Fitting an antibody to the loops of endoribonuclease L-PSP

How does an antibody grip a surface made almost entirely of loops? This site on endoribonuclease L-PSP from Actinomycetes mixes acidic side chains with prolines, glycines and greasy patches. A binder must cover the nonpolar parts while repaying the charged groups and exposed backbone for the water they lose.

The target, possibly one domain of the protein, is: MPRRIISTPDAPEYTGYSQAVKVGNTVYVAGTVGVDLATGELAGPTVQEQTRQSLRNCQTILRAGGAELSDAVMVHTLLMRPEDADGVIEVFEEFFPDVRPPRCVSKLGVDRPGILVSIAMVAVTE

The starting antibody Fv is: VH: EVQLQQSGTVLARPGTSVKMSCKASGYTFTSYYIHWVKQRPGQGLEWIGSINARNGKANYKQKFKGKAKLTAVTSASTAYMEVNSLTNEDSAVYYCTRQYLYTAFDYWGQGTLVTVSA VL: DIQMTQTTSSLSASLGDRVTIGCRASQDISIYLNWYQQKPDGAVRLLIYYASYLGSGVPSRFSGSGSGTHFSLTISNLEQEDIGTYFCHQSLGSSRTFGSGTKLEIK

Modelled complex:
């Protein structure tokens, strides 16, 4: 099936991989960190601040692919510190108050100073 | 080699504007934010603002909103800062610098000296 | 805004000395603290980012430590080229501020 590269100047871009790829009605969003695009900096020192910003960045990328955050069918949370897991849950409850997507959590295996969380997801549209 | 080459010294009169440049080389210009920092004679460093070189959107410290204007021309790998309504308080060295890993400024231009006098 | 305080404005030391420069933040900034060196000619170089990570090409005699509100930069085996002014810097959310600087002179 043909692949469409999703790229938007309104979300963080990373060397070496795409922000997302769309295949049919499915959007695959790469690991996305909590960078505030207005400043180019991490949104704050807490996992809650970085998770909130990461989800906003995911939403921006999804919209560029014709999807919404509510279309998420699988979420992969990469954590630097295991003790931050509850902080991530707090923010997910804020962003998905009704129906929550399936989610798995893994340890962030690459030493990226200052980054507490990275979020990847798959979204399916109608 | 990463380099940020800034435009030369400016002698300006009060009430005028100055536009200075910061030409980047040795890296992909659109992959990094450019920040601007002010240093008055004998003083410390003061952040002015930043620009996203990819989308051209700028962010400013509150005191510099309306005073400084940041732009970028991607085809020339060059960032610009214009400072308007110049006063003696604007006499300073102005640095451009590149954001690194979401926090630090890893490469700095050599600075542009602006002197405002009647 | 987050204030960054460097209580020592100038410091004089001998070649080969171990020198420590302090920086304090007005609120918890975790590890989001950087250090810069400004040479007498005005040239600025990144020394340390994220409190303790060494900048590219920076000699290993430089080290950074701290988290939260208290940070320090240490220079071991002081060399003539280390003359300059040292600034701490925080870059966190909507606040970006520098300490006032610590000028280092060699006796």
């Amino acid at each position: 099936m043909p692949r469409r590269i999703i790229s938007t100047p309104d979300a963080p871009e990373y060397t070496g991989y795409s922000q997302a790829v769309k295949v049919g009605n499915t959007v695959y969003v790469a690991g996305t960190v909590g960078v505030d695009l207005a400043t180019g900096e991490l949104a704050g020192p807490t996992v809650q601040e970085q998770t909130r910003q990461s989800l906003r960045n995911c939403q921006t990328i999804l919209r560029a692919g014709g999807a919404e955050l509510s279309d998420a069918v699988m979420v992969h949370t990469l954590l630097m510190r295991p003790e931050d897991a509850d902080g991530v849950i707090e923010v997910f409850e804020e962003f998905f108050p009704d129906v929550r997507p399936p989610r798995c959590v893994s340890k962030l295996g690459v030493d990226r100073p200052g980054i507490l969380v990275s979020i990847a997801m798959v979204a399916v549209t109608e | 080699e990463v380099q940020l080459q800034q435009s030369g010294t400016v002698l300006a009169r009060p009430g005028t504007s100055v536009k200075m440049s910061c030409k980047a080389s040795g890296y992909t210009f659109t992959s990094y934010y450019i920040h601007w920092v002010k240093q008055r004679p004998g003083q410390g460093l003061e952040w002015i603002g930043s620009i996203n070189a990819r989308n051209g959107k700028a962010n400013y410290k509150q005191k510099f909103k309306g005073k400084a204007k940041l732009t970028a021309v991607t085809s020339a790998s060059t960032a610009y800062m214009e400072v308007n309504s110049l006063t003696n308080e604007d006499s300073a060295v102005y640095y451009c610098t590149r954001q690194y890993l979401y926090t630090a400024f890893d490469y700095w231009g050599q600075g542009t000296l602006v002197t405002v006098s009647a | 805004d987050i204030q960054m305080t460097q209580t020592t404005s100038s410091l004089s030391a001998s070649l080969g000395d171990r020198v420590t420069i302090g920086c304090r933040a007005s609120q918890d900034i975790s590890i989001y603290l950087n250090w810069y060196q400004q040479k007498p000619d005005g040239a600025v170089r990144l020394l340390i980012y994220y409190a303790s990570y060494l900048g590219s090409g920076v000699p290993s005699r430089f080290s950074g430590s701290g988290s939260g509100t208290h940070f320090s930069l240490t220079i071991s085996n002081l060399e003539q080229e280390d003359i300059g002014t040292y600034f701490c810097h925080q870059s966190l959310g909507s606040s970006r501020t520098f300490g006032s600087g610590t000028k280092l002179e060699i006796k």

All structures and outcomes here are model predictions, and experiments might show something different. H: and L: mark the antibody's heavy and light chains, each numbered sequentially; residues without a prefix belong to the target. Each step modifies the parent, the best design so far.

We begin with L:R96N. In CDR-L3, L:Arg96 lies against Thr39 and Glu41 and forms a salt bridge with the latter. Does the variant bind more tightly than the parent?

Result: No, it is predicted to bind far less tightly, and the model cannot place it reliably. Asparagine is short and neutral, so Glu41 probably loses a charge partner it needs.

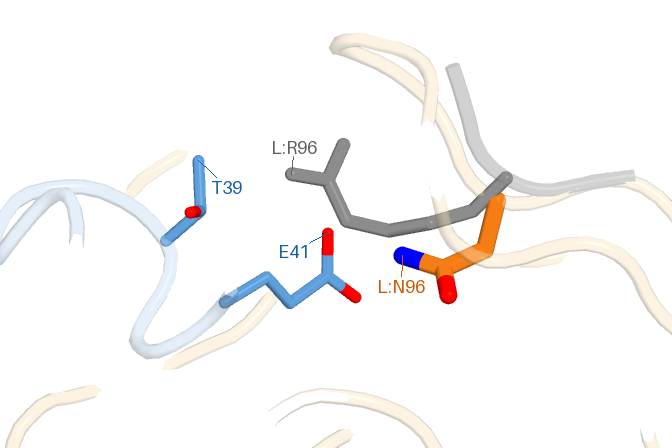
L:R96N is overlaid on the parent's pose near Thr39 and Glu41, with the old side chain gray, the new one orange and target residues blue. The close-ups each come from a single predicted structure, whose polar contacts are dashed; the text goes by what most predictions agree on, which may be fewer bonds.

Consider H:Y33L/H:K57E/H:Y102F. H:Tyr33 in CDR-H1 touches Leu37, Thr39 and Gly40 and hydrogen-bonds to the Leu37 backbone. H:Lys57 in CDR-H2 pairs with Asp10, while H:Tyr102 in CDR-H3 nestles among Val35, Glu41, Leu42 and Ile115. Do these substitutions damage the interface?

Result: Yes, predicted binding suffers badly, and no dependable pose emerges. Losing the H:Tyr33 hydroxyl and setting glutamate beside Asp10 are plausible causes, but we cannot apportion blame.

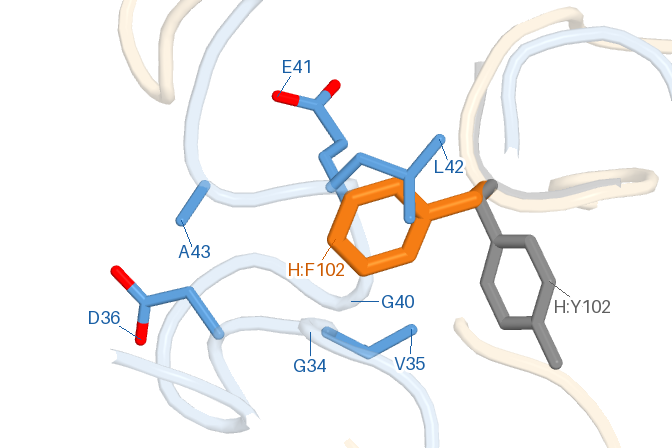
H:Y102F is overlaid on the parent's pose near Val35, Glu41 and Leu42.

Now take H:Y33S/L:Y32F/L:S91D. Besides H:Tyr33, this replaces L:Tyr32 in CDR-L1, which contacts Leu42, Pro45 and Gly114 and hydrogen-bonds to Gln50 and the Gly114 backbone. It also replaces L:Ser91, a CDR-L3 hydrogen-bond partner of Glu41. Does binding go down?

Result: Yes, it drops steeply in the model, leaving the pose uncertain. A missing ring, a missing hydroxyl and a carboxylate facing Glu41 could each contribute.

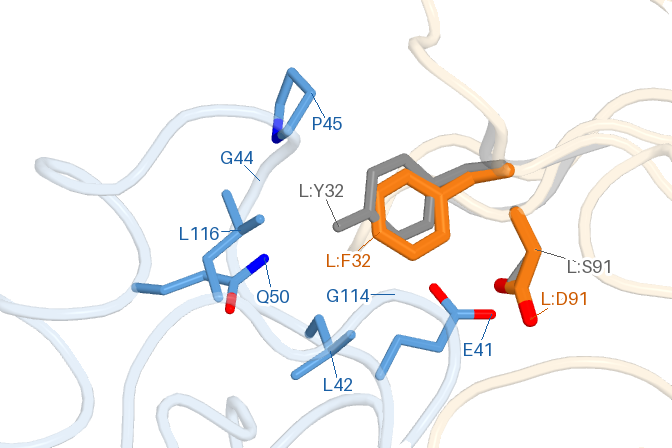
L:Y32F/L:S91D is overlaid on the parent's pose near Glu41, Pro45 and Gln50.

In CDR-L3, L:Leu92 rests on Gly44 and Pro45. Does L:L92F show enhanced affinity over the parent?

Result: No, predicted affinity is greatly diminished, with no trustworthy placement. The rigid, larger ring may not fit so close to the target's backbone.

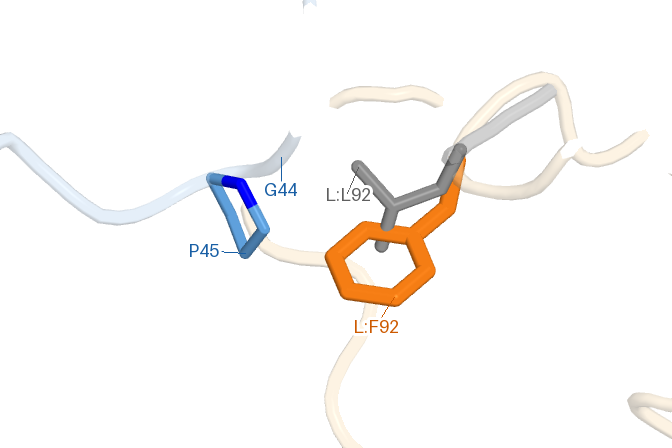
L:L92F is shown beside Gly44 and Pro45.

L:Y53N removes a CDR-L2 ring that leans on Pro113. Does this variant bind more tightly?

Result: No, it is predicted to bind about as tightly, so the parent stays. L:Asn53 only grazes Pro113, and the L:Gly93 backbone gains a hydrogen bond to Glu41. The ring seems dispensable, or the new bond compensates.

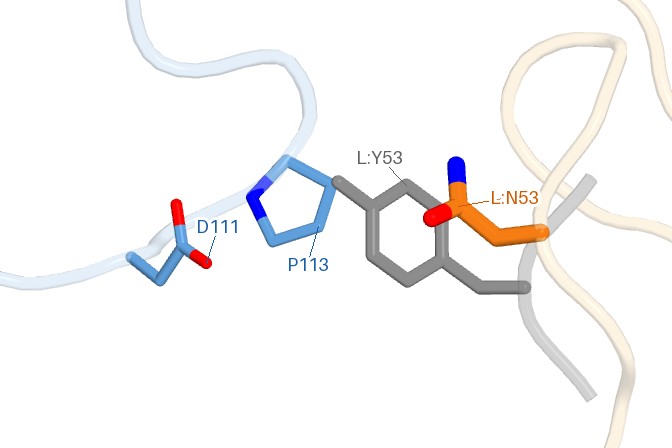
L:Y53N is shown with Asp111 and Pro113.

Next is H:R54Y/H:N55M/L:S91K. In CDR-H2, H:Arg54 forms a salt bridge with Glu13 and bonds to the Ala11 backbone, while H:Asn55 bonds to the Pro9 backbone. L:Ser91 again gives up its link to Glu41. Is the interface harmed?

Result: Yes, computed binding suffers severely, and the model settles on no convincing pose. CDR-H2 probably loses its polar hold, and lysine, though opposite in charge to Glu41, may be too long for a serine's place.

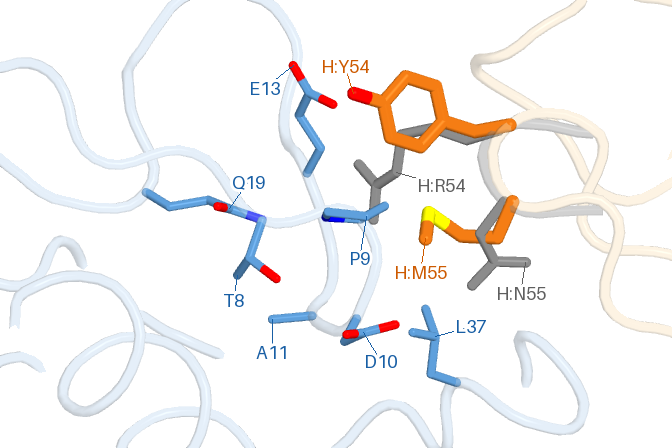
H:R54Y/H:N55M is overlaid on the parent's pose near Pro9, Ala11 and Glu13.

H:K57N/H:L101Y replaces the partner of Asp10 and a CDR-H3 leucine with no persistent target contact. If we introduce both, does binding fall?

Result: Yes, it is predicted to drop. Neither new residue holds a contact, and the hydrogen bonds from H:Gln99 to the Thr39 backbone and from L:Ser91 to Glu41 disappear. The lost salt bridge is a reasonable suspect, though it is not tested alone.

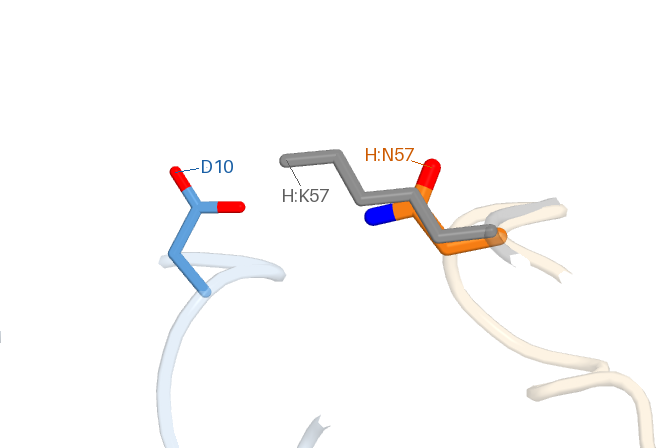
H:K57N is shown next to Asp10.

Still working from the starting design, try H:A58T/H:Y102F/H:A104G. The alanines, in CDR-H2 and CDR-H3, make no lasting target contact; H:Tyr102 sits among Val35, Glu41, Leu42 and Ile115. Is affinity enhanced?

Result: Yes, predicted affinity is enhanced, and this becomes the parent. H:Phe102 keeps those neighbors, adds Arg112 and bonds backbone to backbone with Gly40, while H:Thr58 and H:Gly104 stay off the target. H:Tyr33 gains a hydrogen bond to the Gly40 backbone, H:Gln99 gains one to Glu41, and H:Leu101 reaches Tyr14, although L:Tyr32 loses its bonds to Gln50 and Gly114. Phenylalanine may suit this largely greasy spot, or glycine may let the loop resettle; the credit belongs to the set.

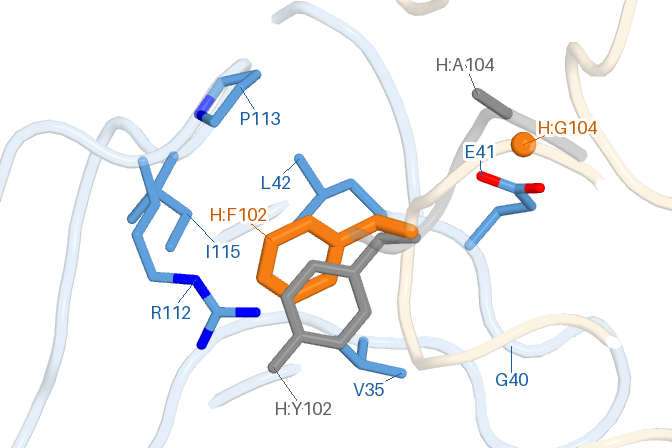
H:Y102F/H:A104G is shown with Val35, Gly40, Leu42, Arg112 and Ile115.

Turn to L:Y32N/L:Y50F/L:G93D. L:Tyr32 now covers Gly44 and Pro45, bonding to the Gly44 backbone. L:Tyr50 in CDR-L2 bonds to Glu41 and touches Leu42, Pro113 and Gly114, while L:Gly93 brushes Thr39. Does the variant bind more tightly than its parent?

Result: No, far less tightly, by prediction. L:Asn32 scarcely reaches Pro45, L:Phe50 retains only Pro113 and Gly114, and L:Asp93 finds no partner. H:Gln99 loses its bond to Gly40, and new contacts from L:Tyr53 to Asp111 and L:Leu92 to Pro45 do not make up the loss. Removing the L:Tyr32 ring and adding an acid near an acidic surface may both hurt.

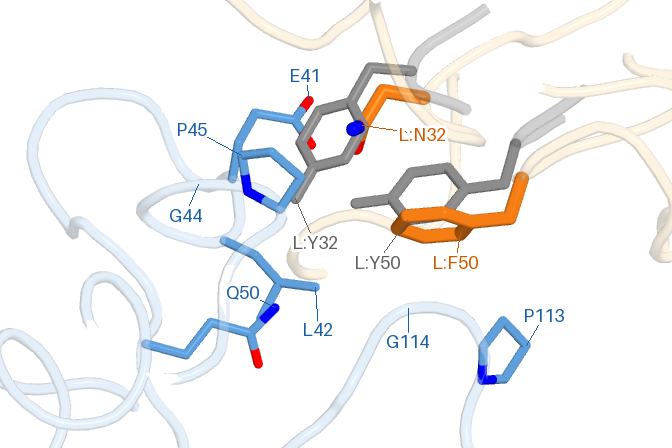
L:Y50F/L:Y32N is shown with Glu41, Gly44, Pro45 and Pro113.

H:Y33W/L:Y32L exchanges tyrosines that bond to target backbone, H:Tyr33 at Leu37 and Gly40, and L:Tyr32 at Gly44. Does this damage the interface?

Result: Yes, modelled binding suffers heavily, and the complex has no reliable arrangement. Both replacements offer nonpolar surface, but presumably fail to reproduce tyrosine's flat ring tipped with a hydroxyl.

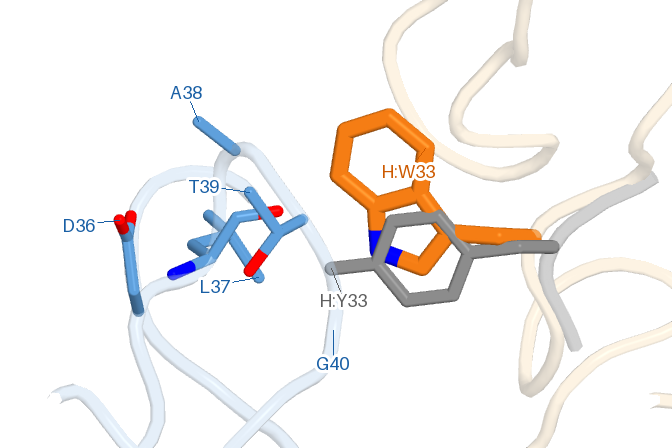
H:Y33W is overlaid on the parent's pose near Leu37, Thr39 and Gly40.

In this parent, H:Leu101 touches Tyr14 and Gly40. If we introduce H:L101Y alone, does binding go down?

Result: No, predicted binding goes up, and the substitution is kept. H:Tyr101 extends to Pro12 and Val35 and hydrogen-bonds to the Glu13 backbone, probably filling space that leucine leaves open. Its earlier appearance comes with H:K57N and a different CDR-H3, so context evidently matters.

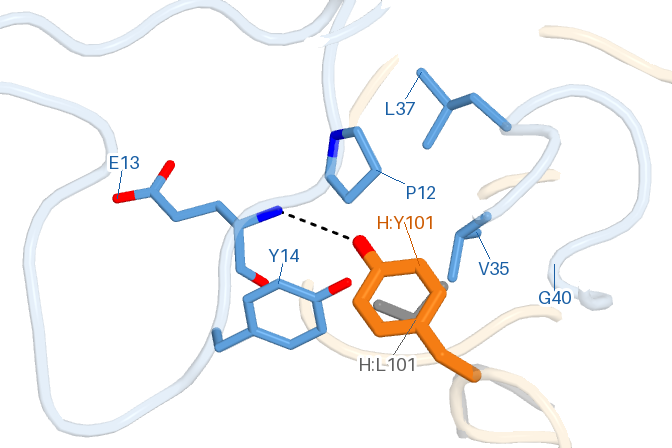
H:L101Y is shown among Pro12, Glu13, Tyr14 and Val35.

H:Asn52 in CDR-H2 only skims Leu37. Does H:N52V enhance affinity?

Result: No, computed affinity is diminished. Valine gets no better hold on Leu37; H:Tyr33 gains contact there, but H:Arg54 loses a bond to the Thr8 backbone. Asparagine may help shape the loop, though the contacts do not establish that.

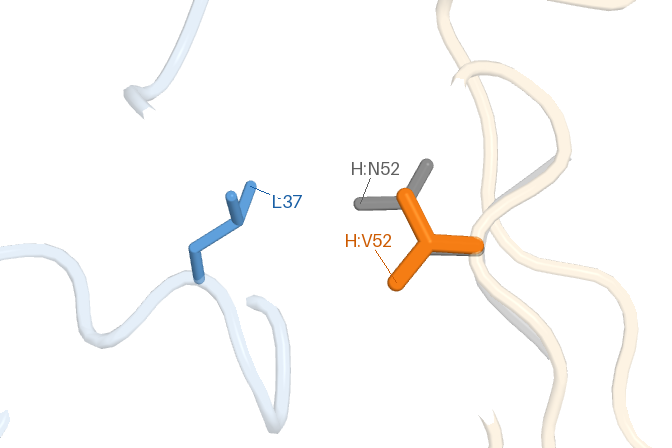
H:N52V is shown beside Leu37.

With L:Y50S/L:S91T, we replace a tyrosine that bonds to Glu41 and lies over Pro113 and Gly114, and a serine now hardly touching Glu41. Is binding tighter?

Result: Yes, it is predicted to be tighter, and both substitutions carry forward. L:Ser50 keeps only Pro113, and L:Thr91 remains marginal at Glu41. H:Tyr33 gains contact with Leu37, while H:Gln99 loses its bond to the Thr39 backbone. These contacts do not explain the gain.

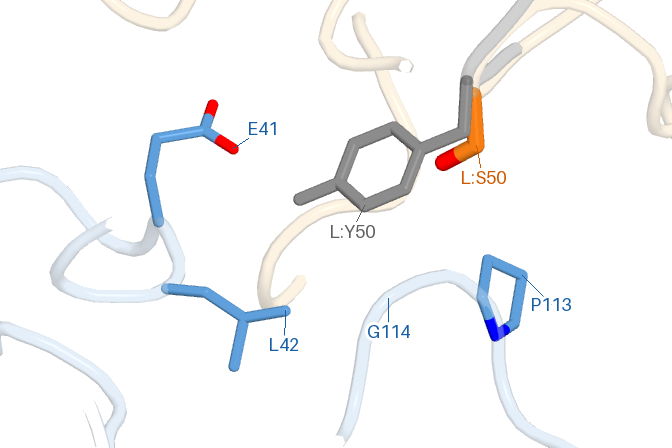
L:Y50S is shown with Glu41, Pro113 and Gly114.

Consider H:R54W/H:F102Y. H:Arg54 touches Pro9, bonds to the Ala11 backbone and pairs with Glu13; H:Phe102 contacts Val35, Glu41, Leu42, Arg112 and Ile115. Does the interface suffer?

Result: Yes, predicted binding suffers greatly. H:Trp54 lies on Thr8 and Pro9 and bonds to the Thr8 backbone, but the Glu13 salt bridge goes, as does that between H:Lys57 and Asp10. H:Tyr102 loses Glu41 and Arg112. Although H:Tyr100 gains a bond to the Thr15 backbone, the lost charge pairs probably outweigh it; the restored hydroxyl may also cost something.

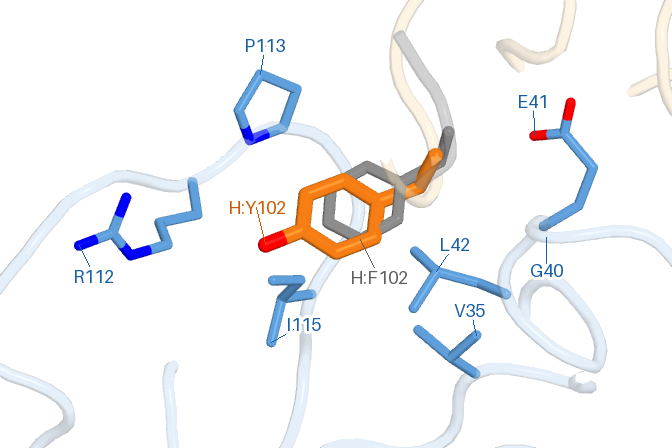
H:F102Y is shown with Val35, Glu41, Leu42, Arg112 and Ile115.

The best design therefore carries H:A58T/H:L101Y/H:Y102F/H:A104G/L:Y50S/L:S91T. It is predicted to bind far better than the start, with a confidently modelled interface.

Its sequence is: VH: EVQLQQSGTVLARPGTSVKMSCKASGYTFTSYYIHWVKQRPGQGLEWIGSINARNGKTNYKQKFKGKAKLTAVTSASTAYMEVNSLTNEDSAVYYCTRQYYFTGFDYWGQGTLVTVSA VL: DIQMTQTTSSLSASLGDRVTIGCRASQDISIYLNWYQQKPDGAVRLLIYSASYLGSGVPSRFSGSGSGTHFSLTISNLEQEDIGTYFCHQTLGSSRTFGSGTKLEIK

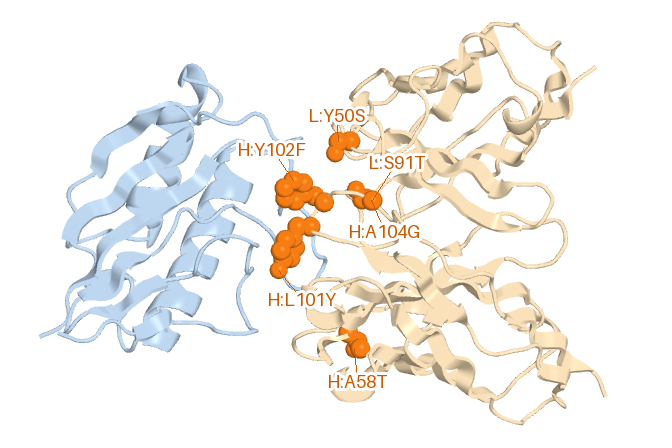
The final complex has the target in pale blue, the binder in pale orange and the substituted side chains as orange spheres.

So what does this target want? The predictions favor positive partners for its acids: L:Arg96 at Glu41 and, on evidence from combined substitutions, H:Arg54 at Glu13 and H:Lys57 at Asp10. They favor aromatic rings in CDR-H3, with H:Tyr101 against Pro12, Tyr14 and Val35, and H:Phe102 among Val35, Leu42 and Ile115. Exposed backbone is served by polar H:Asn55 and H:Gln99 and by H:Tyr33 and L:Tyr32, tyrosines replaced only in combinations, all of which fare badly.

Near Pro113, smaller polar side chains are tolerated at L:50 and L:53. The predictions argue against phenylalanine at L:92, valine at H:52, trading away the salt bridges and, more tentatively, adding acids opposite this already acidic surface.